Biochemist: The target is the endoribonuclease YbeY from Actinomycetota.

Target sequence: MAKSNNTLNVVFVDEQKEPSTELTVRNEEIVGLATAVLDEEGLSDRLIEVNIYFVDEESIANLNAQHMDQIGPTDVLAFPLDDPKKSDNHDEFLLLGDVVICPKVADRQATNHSYEAEISLLLIHGILHLLGYDHAKEDERLIMEKRQQDILQEYGLDKK

Starting minibinder: MERAEVRIEEEYILVRFPESDIEVIMYRDGEVEILSEDGVVPEFLSKAYFYLLMELRDEDYIRRVARSLLRRAGVRLR

A model of the two together, with the target as the first chain:
Amino acid sequence: MAKSNNTLNVVFVDEQKEPSTELTVRNEEIVGLATAVLDEEGLSDRLIEVNIYFVDEESIANLNAQHMDQIGPTDVLAFPLDDPKKSDNHDEFLLLGDVVICPKVADRQATNHSYEAEISLLLIHGILHLLGYDHAKEDERLIMEKRQQDILQEYGLDKK
Amino acid sequence: MERAEVRIEEEYILVRFPESDIEVIMYRDGEVEILSEDGVVPEFLSKAYFYLLMELRDEDYIRRVARSLLRRAGVRLR
């Protein structure tokens, strides 16, 4: 008998007021992918929670205006809270933060791949940002791109 | 496990742990106050995080954020 020793807690909440019946992603697919990202980053033995929200276009535009002082919607925002690199105590519970995705914007941007692939890219991108990767720095950008490609390939999501 | 009471107002979010008599108050400017018998312990979220909590209005998540702030401050429930 194998006993699961899962210390990662991925919470997915769909907060859209009118979610599209055509744009669907199952809860377990979101949770599974987020867990895989954290595992690939060496965090599977940590007591970590990450929260993932789907929101409508108005909500993400409001957050973007207040968070980035920019007008209009964006596809993903990341809100880090606790930093696992600043804690040596692996028994300490950490709330990593939030990834907020707007599926309607993601669908508009999925011109060269499926909606599922776009959601997956945004999720991976958001979690890596919670972990402190900054795609504006070239070496960190290359690391992020490599991680994104490896995870997408493992989950069969790098194809259209 | 102690269930916290959540109250969402325009200028603050209050989370009260009644059995411990502890309150966590998250303010619009990102400041946090933790109130207990032993006094007030300051903490910090950020202005952006406050707006995130206000936009989502997810009370269960707000409770978890409050617990994280208590852990960061070294304040124990009960």

Every structure and every verdict on binding here comes from computation, not from experiment.

What does the binder mutation pair L52P/L56E do?

Structural biologist: Both leucines sit in helix 1, L52 against the target's L63, F79 and D98, and L56 against its Y53. The design ranks far worse than the starting sequence, which remains our baseline. No reliable pose emerges. Proline probably distorts the helix, while glutamate puts a charge into a hydrophobic contact.

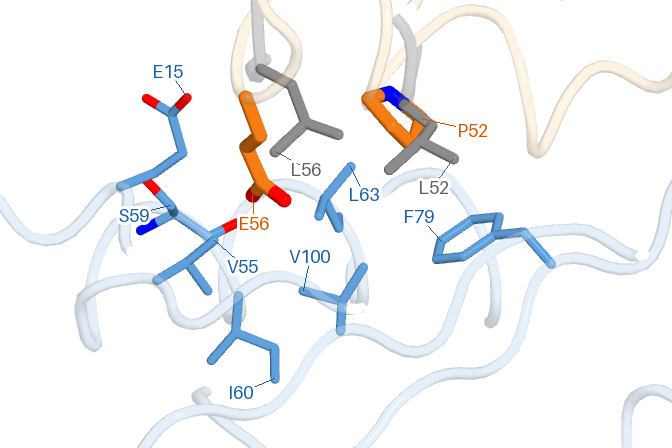
L52P/L56E laid onto the baseline pose, with old side chains gray, new ones orange and target residues, including L63 and F79, blue. Throughout, dashed lines are the polar contacts of just the one model drawn; the text goes by what most predictions agree on, which may be fewer bonds.

Biochemist: What about E55M/Y61F?

Structural biologist: E55, in helix 1, hydrogen-bonds to target S59 and touches L63. Y61, in helix 2, lies against target N51, Y53 and L95 and hydrogen-bonds to D98. The design underperforms in silico. The binder shifts, with M55 making a backbone hydrogen bond to target Q66 and F61 finding no lasting partner. The lost polar groups may have helped set the orientation.

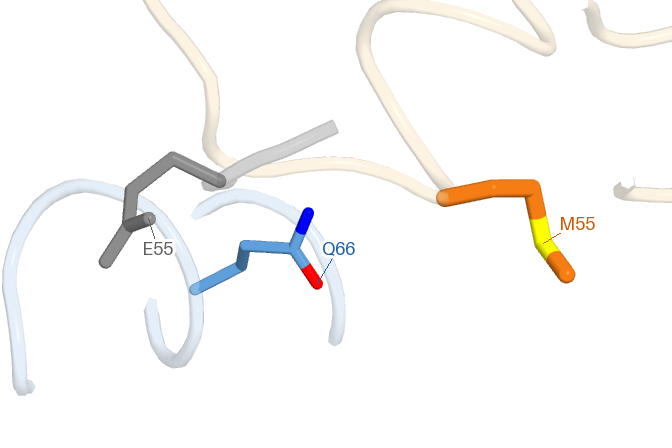
E55M beside target Q66, with the old binder laid onto the new pose.

Biochemist: And E55N/R64N?

Structural biologist: Besides E55 and its bond to target S59, this changes R64 in helix 2, which forms a salt bridge with target E49 and a hydrogen bond with N51. The calculation strongly disfavors it and cannot place the binder confidently. Asparagine is uncharged and may be too short to reach those partners.

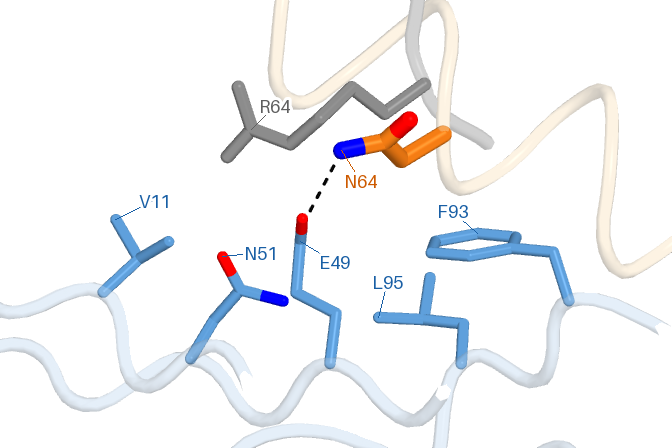
R64N with target E49, N51 and their neighbors.

Biochemist: How does A48V/L56E fare?

Structural biologist: In helix 1, A48 touches target H67 and L56 touches Y53. The pair is expected to reduce affinity sharply, and the pose is uncertain. Both designs containing L56E behave this way, which casts suspicion on it, though valine's bulk and lower helix propensity could also matter.

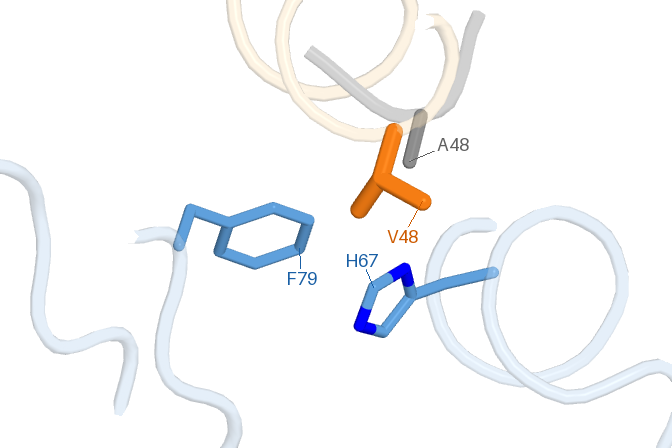
A48V laid onto the baseline pose, near target H67 and F79.

Biochemist: What happens with Y51A/L52R?

Structural biologist: Y51, in helix 1, rests on target Q66, and L52 on L63, F79 and D98. This design ranks worse. In an altered pose, A51 makes no steady contact, while R52 pairs with target E49 and touches F93. Arginine probably fits poorly in the leucine's largely hydrophobic site.

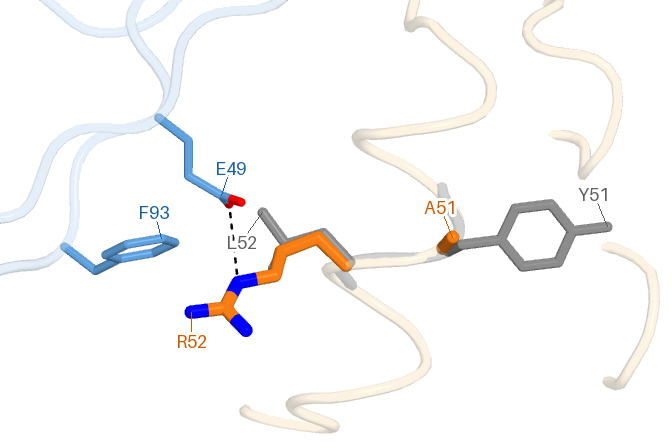
Y51A/L52R with target E49 and F93, the old binder laid onto the new pose.

Biochemist: And Y49W/E55K/R71A?

Structural biologist: Y49, in helix 1, lies on target F79 and L81 and hydrogen-bonds to D98. E55 meets target S59 and L63, and R71, in helix 2, leans on F93. The calculation disfavors the combination. W49 keeps the packing without the hydrogen bond, K55 keeps only S59, and A71 loses contact. Binder Y51 gains target N62 and L63, but binder D58 loses its hydrogen bond to Y53. The losses apparently outweigh the gains.

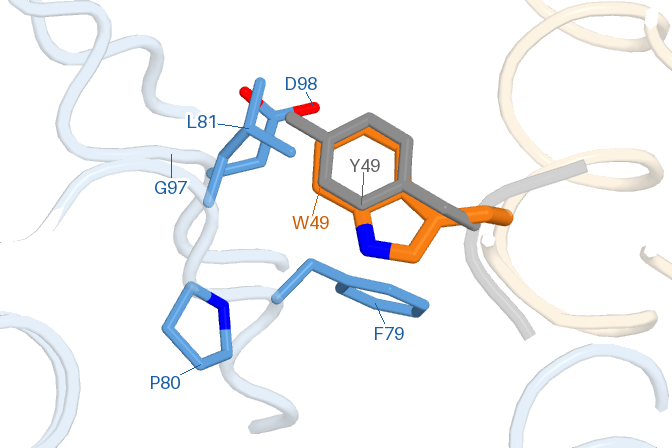
Y49W among target F79, L81 and D98.

Biochemist: What does E55R/R64Y/R72S give?

Structural biologist: E55 bonds to target S59 and R64 to E49 and N51, while R72, in helix 2, only grazes L81 and D82. The design underperforms badly in silico, with no dependable pose. Reversing the charge at 55 and removing the salt bridge at 64 are both plausible causes.

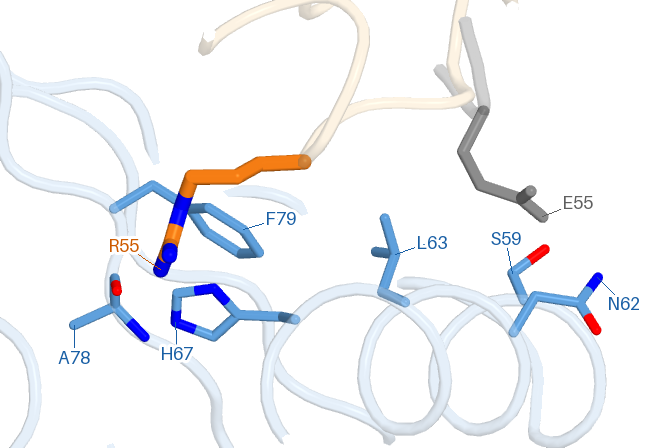
E55R laid onto the baseline pose, near target S59, N62 and L63.

Biochemist: How about A48I/R71L?

Structural biologist: A48 contacts target H67, and R71 contacts F93. These mutations are expected to reduce affinity. The binder settles differently, with L71 on target F93 and L95 and I48 lacking a steady partner. Position 48 may have little room for a branched side chain, although neither valine nor isoleucine appears there alone.

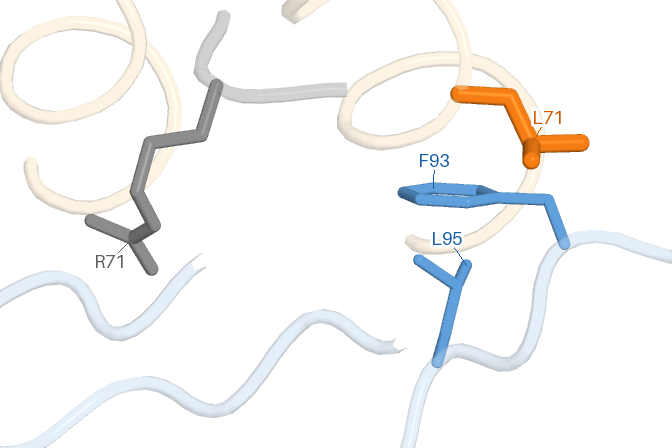
R71L with target F93 and L95, the old binder laid onto the new pose.

Biochemist: And Y49R/E55H?

Structural biologist: Y49 engages target F79, L81 and D98, and E55 engages S59 and L63. This ranks far worse, so the starting sequence is still the baseline. There is no trustworthy pose to inspect. Arginine could in principle pair with D98, but it probably cannot replace the ring's packing.

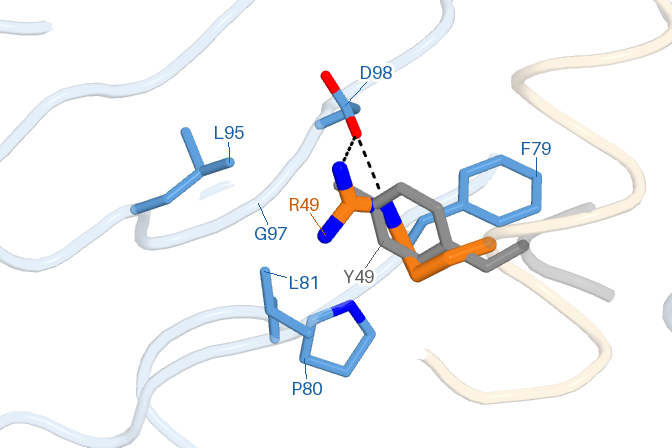
Y49R with target F79, L81 and D98.

Biochemist: What comes of A4S/Y51F/Y61R?

Structural biologist: A4 is in a loop with no steady target contact. Y51 touches target Q66, and Y61 touches N51, Y53, L95 and D98. The design outperforms the baseline in silico, and all three mutations carry forward. S4 remains out of contact and F51 keeps Q66, while R61 forms salt bridges with target E49 and D98 and still lies against N51 and L95. Matching those acidic residues is the likeliest explanation, though the mutations are not separated.

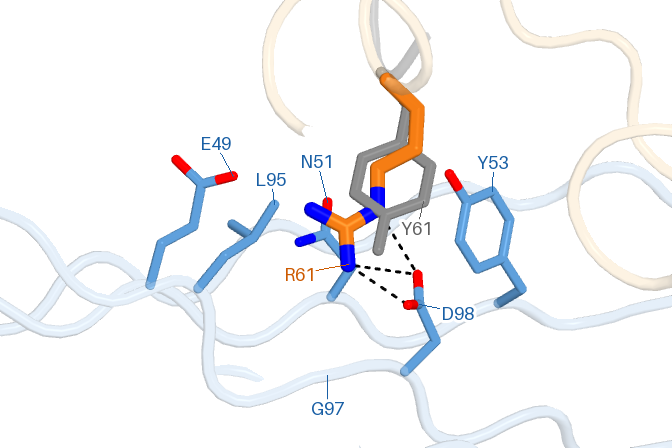
Y61R among target E49, N51, L95 and D98.

Biochemist: From that baseline, what does Y49I/R64Y do?

Structural biologist: Y49 covers target F79, P80 and L81 and bonds to D98, while R64 holds E49 and N51. The calculation heavily disfavors the pair and finds no convincing pose. Isoleucine cannot supply the hydrogen bond, nor tyrosine the salt bridge, so both helices probably lose an anchor.

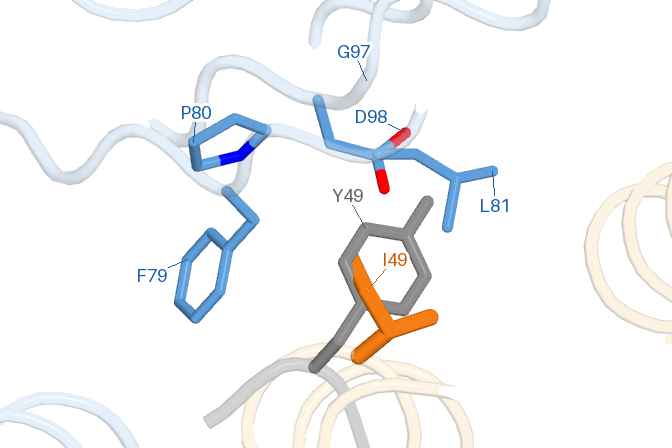
Y49I beside target F79, P80, L81 and D98.

Biochemist: And E43G/S68Y?

Structural biologist: E43, on a strand, has no stable target contact. S68, in helix 2, hydrogen-bonds to target D82 and touches L95. This design is expected to enhance affinity and becomes the baseline. Y68 retains both interactions and adds packing against D82, although binder R71 loses a hydrogen bond to the backbone of target F93. The ring probably covers more surface, but G43 may contribute too.

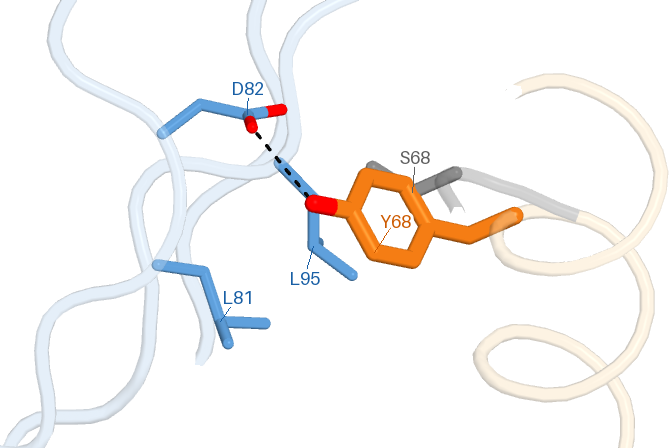
S68Y with target L81, D82 and L95.

Biochemist: What about Y49L/D58E?

Structural biologist: Y49 sits on target F79 and L81 and bonds to D98. D58, in the loop between the helices, hydrogen-bonds to target Y53, close to the similarly charged E15. The design ranks far worse. L49 merely brushes L81 and D98, while E58 touches V13, E15 and Y53 without the hydrogen bond. Binder Y68 gains target L81, but that seems little compensation for losing the ring at 49 and pressing an acid against E15.

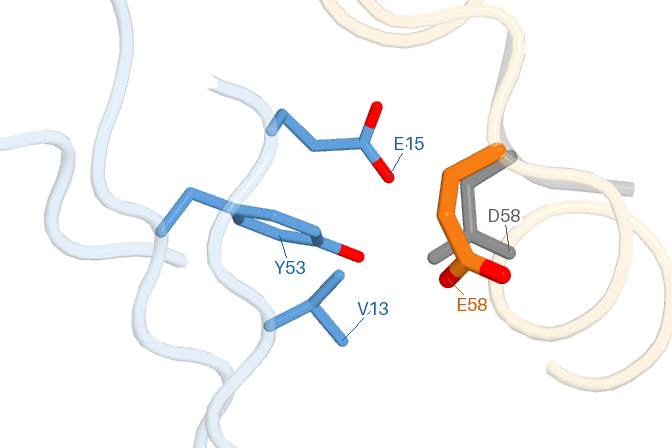
D58E with target V13, E15 and Y53.

Biochemist: How does F51R/R61S/Y68R compare?

Structural biologist: F51 touches target Q66, R61 bridges E49 and D98, and Y68 meets D82 and L95. The design underperforms by a wide margin in silico. Yet R51 keeps Q66, R68 forms salt bridges with target D82 and E92 and lies along F93 to L95, and binder R72 bonds to the L81 backbone. S61 makes only a hydrogen bond to target Y53, so the lost R61 salt bridges may matter more than all the additions.

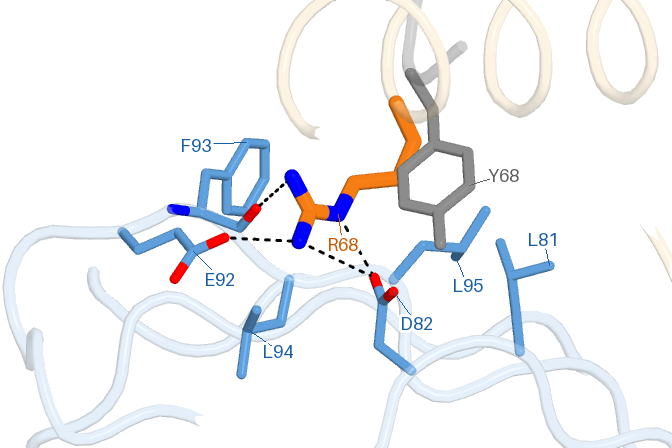
Y68R among target D82, E92, F93, L94 and L95.

Biochemist: And L52F/R61Y?

Structural biologist: L52 fits against target L63, F79 and D98, and R61 pairs with E49 and D98. These mutations are expected to reduce affinity greatly. F52 additionally reaches target Y53 and V100, and binder Y68 reaches L81, but Y61 trades the salt bridges for a hydrogen bond to D98. That again suggests the charge at 61 matters, though phenylalanine may also crowd its site.

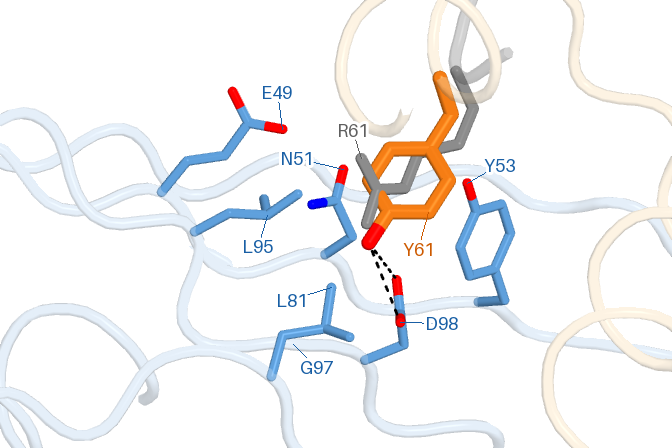
R61Y with target E49, N51, L95 and D98.

Biochemist: What does E55L/R64M/R71L do?

Structural biologist: In this baseline E55 hydrogen-bonds to target S59 and N62, R64 bonds to E49 and N51, and R71 rests on F93. The calculation disfavors the change. L55 touches target S59 and L63, M64 touches E49, F93 and L95, and L71 keeps F93, while binder F51 gains H67. Nonpolar contact apparently does not repay the lost hydrogen bonds and salt bridge.

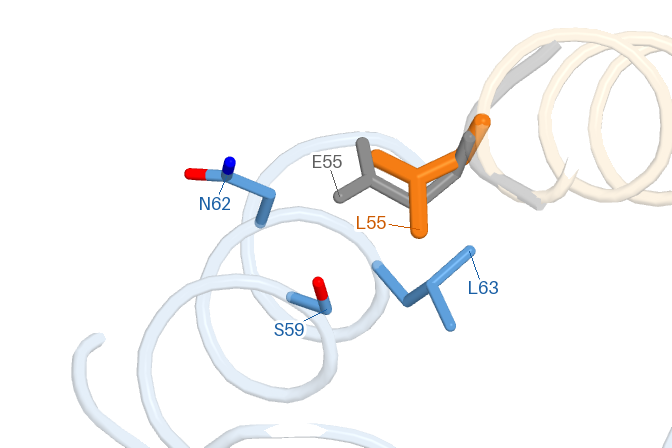
E55L beside target S59, N62 and L63.

Biochemist: And E23S/R71E?

Structural biologist: E23 lies on a strand without a steady target partner, and R71 leans on target F93. This design ranks better, so both mutations are kept. S23 stays out of contact, E71 only skims F93, and binder R64 loses its hydrogen bond to target N51. The contacts do not explain the improvement.

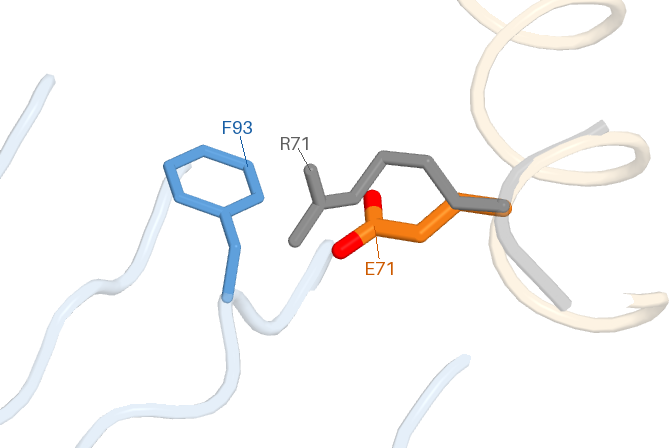
R71E beside target F93.

Biochemist: Which design is best overall?

Structural biologist: The one carrying A4S/E23S/E43G/Y51F/Y61R/S68Y/R71E. It ranks far better than the start, and its interface is predicted with confidence.

Final sequence: MERSEVRIEEEYILVRFPESDISVIMYRDGEVEILSEDGVVPGFLSKAYFFLLMELRDEDRIRRVARYLLERAGVRLR

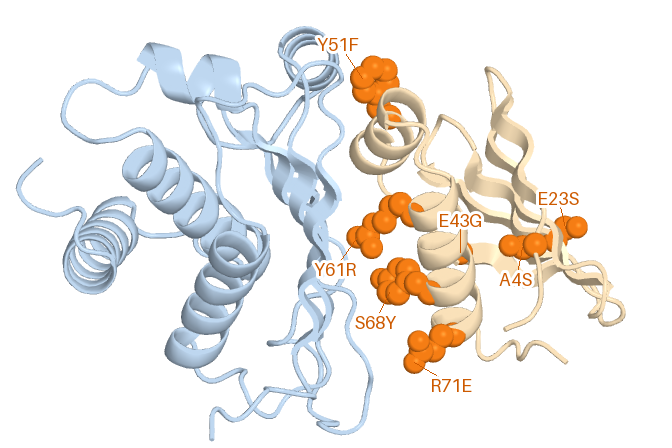
The final complex, with the target pale blue, the binder pale orange and side chains that differ from the start as orange spheres.

Biochemist: So what does this target want from a binder?

Structural biologist: On helix 1, the predictions favor hydrophobic packing edged with hydrogen bonds. Tyrosine at 49 covers target F79 and L81 while bonding to D98. Leucine at 52 meets target L63 and F79, and leucine at 56 meets Y53. Around them sit a small residue at 48, an aromatic ring at 51 against target Q66, and glutamate at 55 bonding to S59 and N62. In the following loop, aspartate at 58 bonds to target Y53.

On helix 2, they favor arginines facing the target's acids: R61 with E49 and D98, R64 with E49, and, in the final model, R72 with D82 and E92. Tyrosine at 68 adds packing on target L81 and L95 and a hydrogen bond to D82. Position 71 does not need a positive charge.

They disfavor designs that replace Y49, put proline or charge into the leucine sites, enlarge 48 or 52, or give up E55, R61 or R64, even when new contacts appear elsewhere. Because the mutations all come in groups, each preference for a single position remains an inference.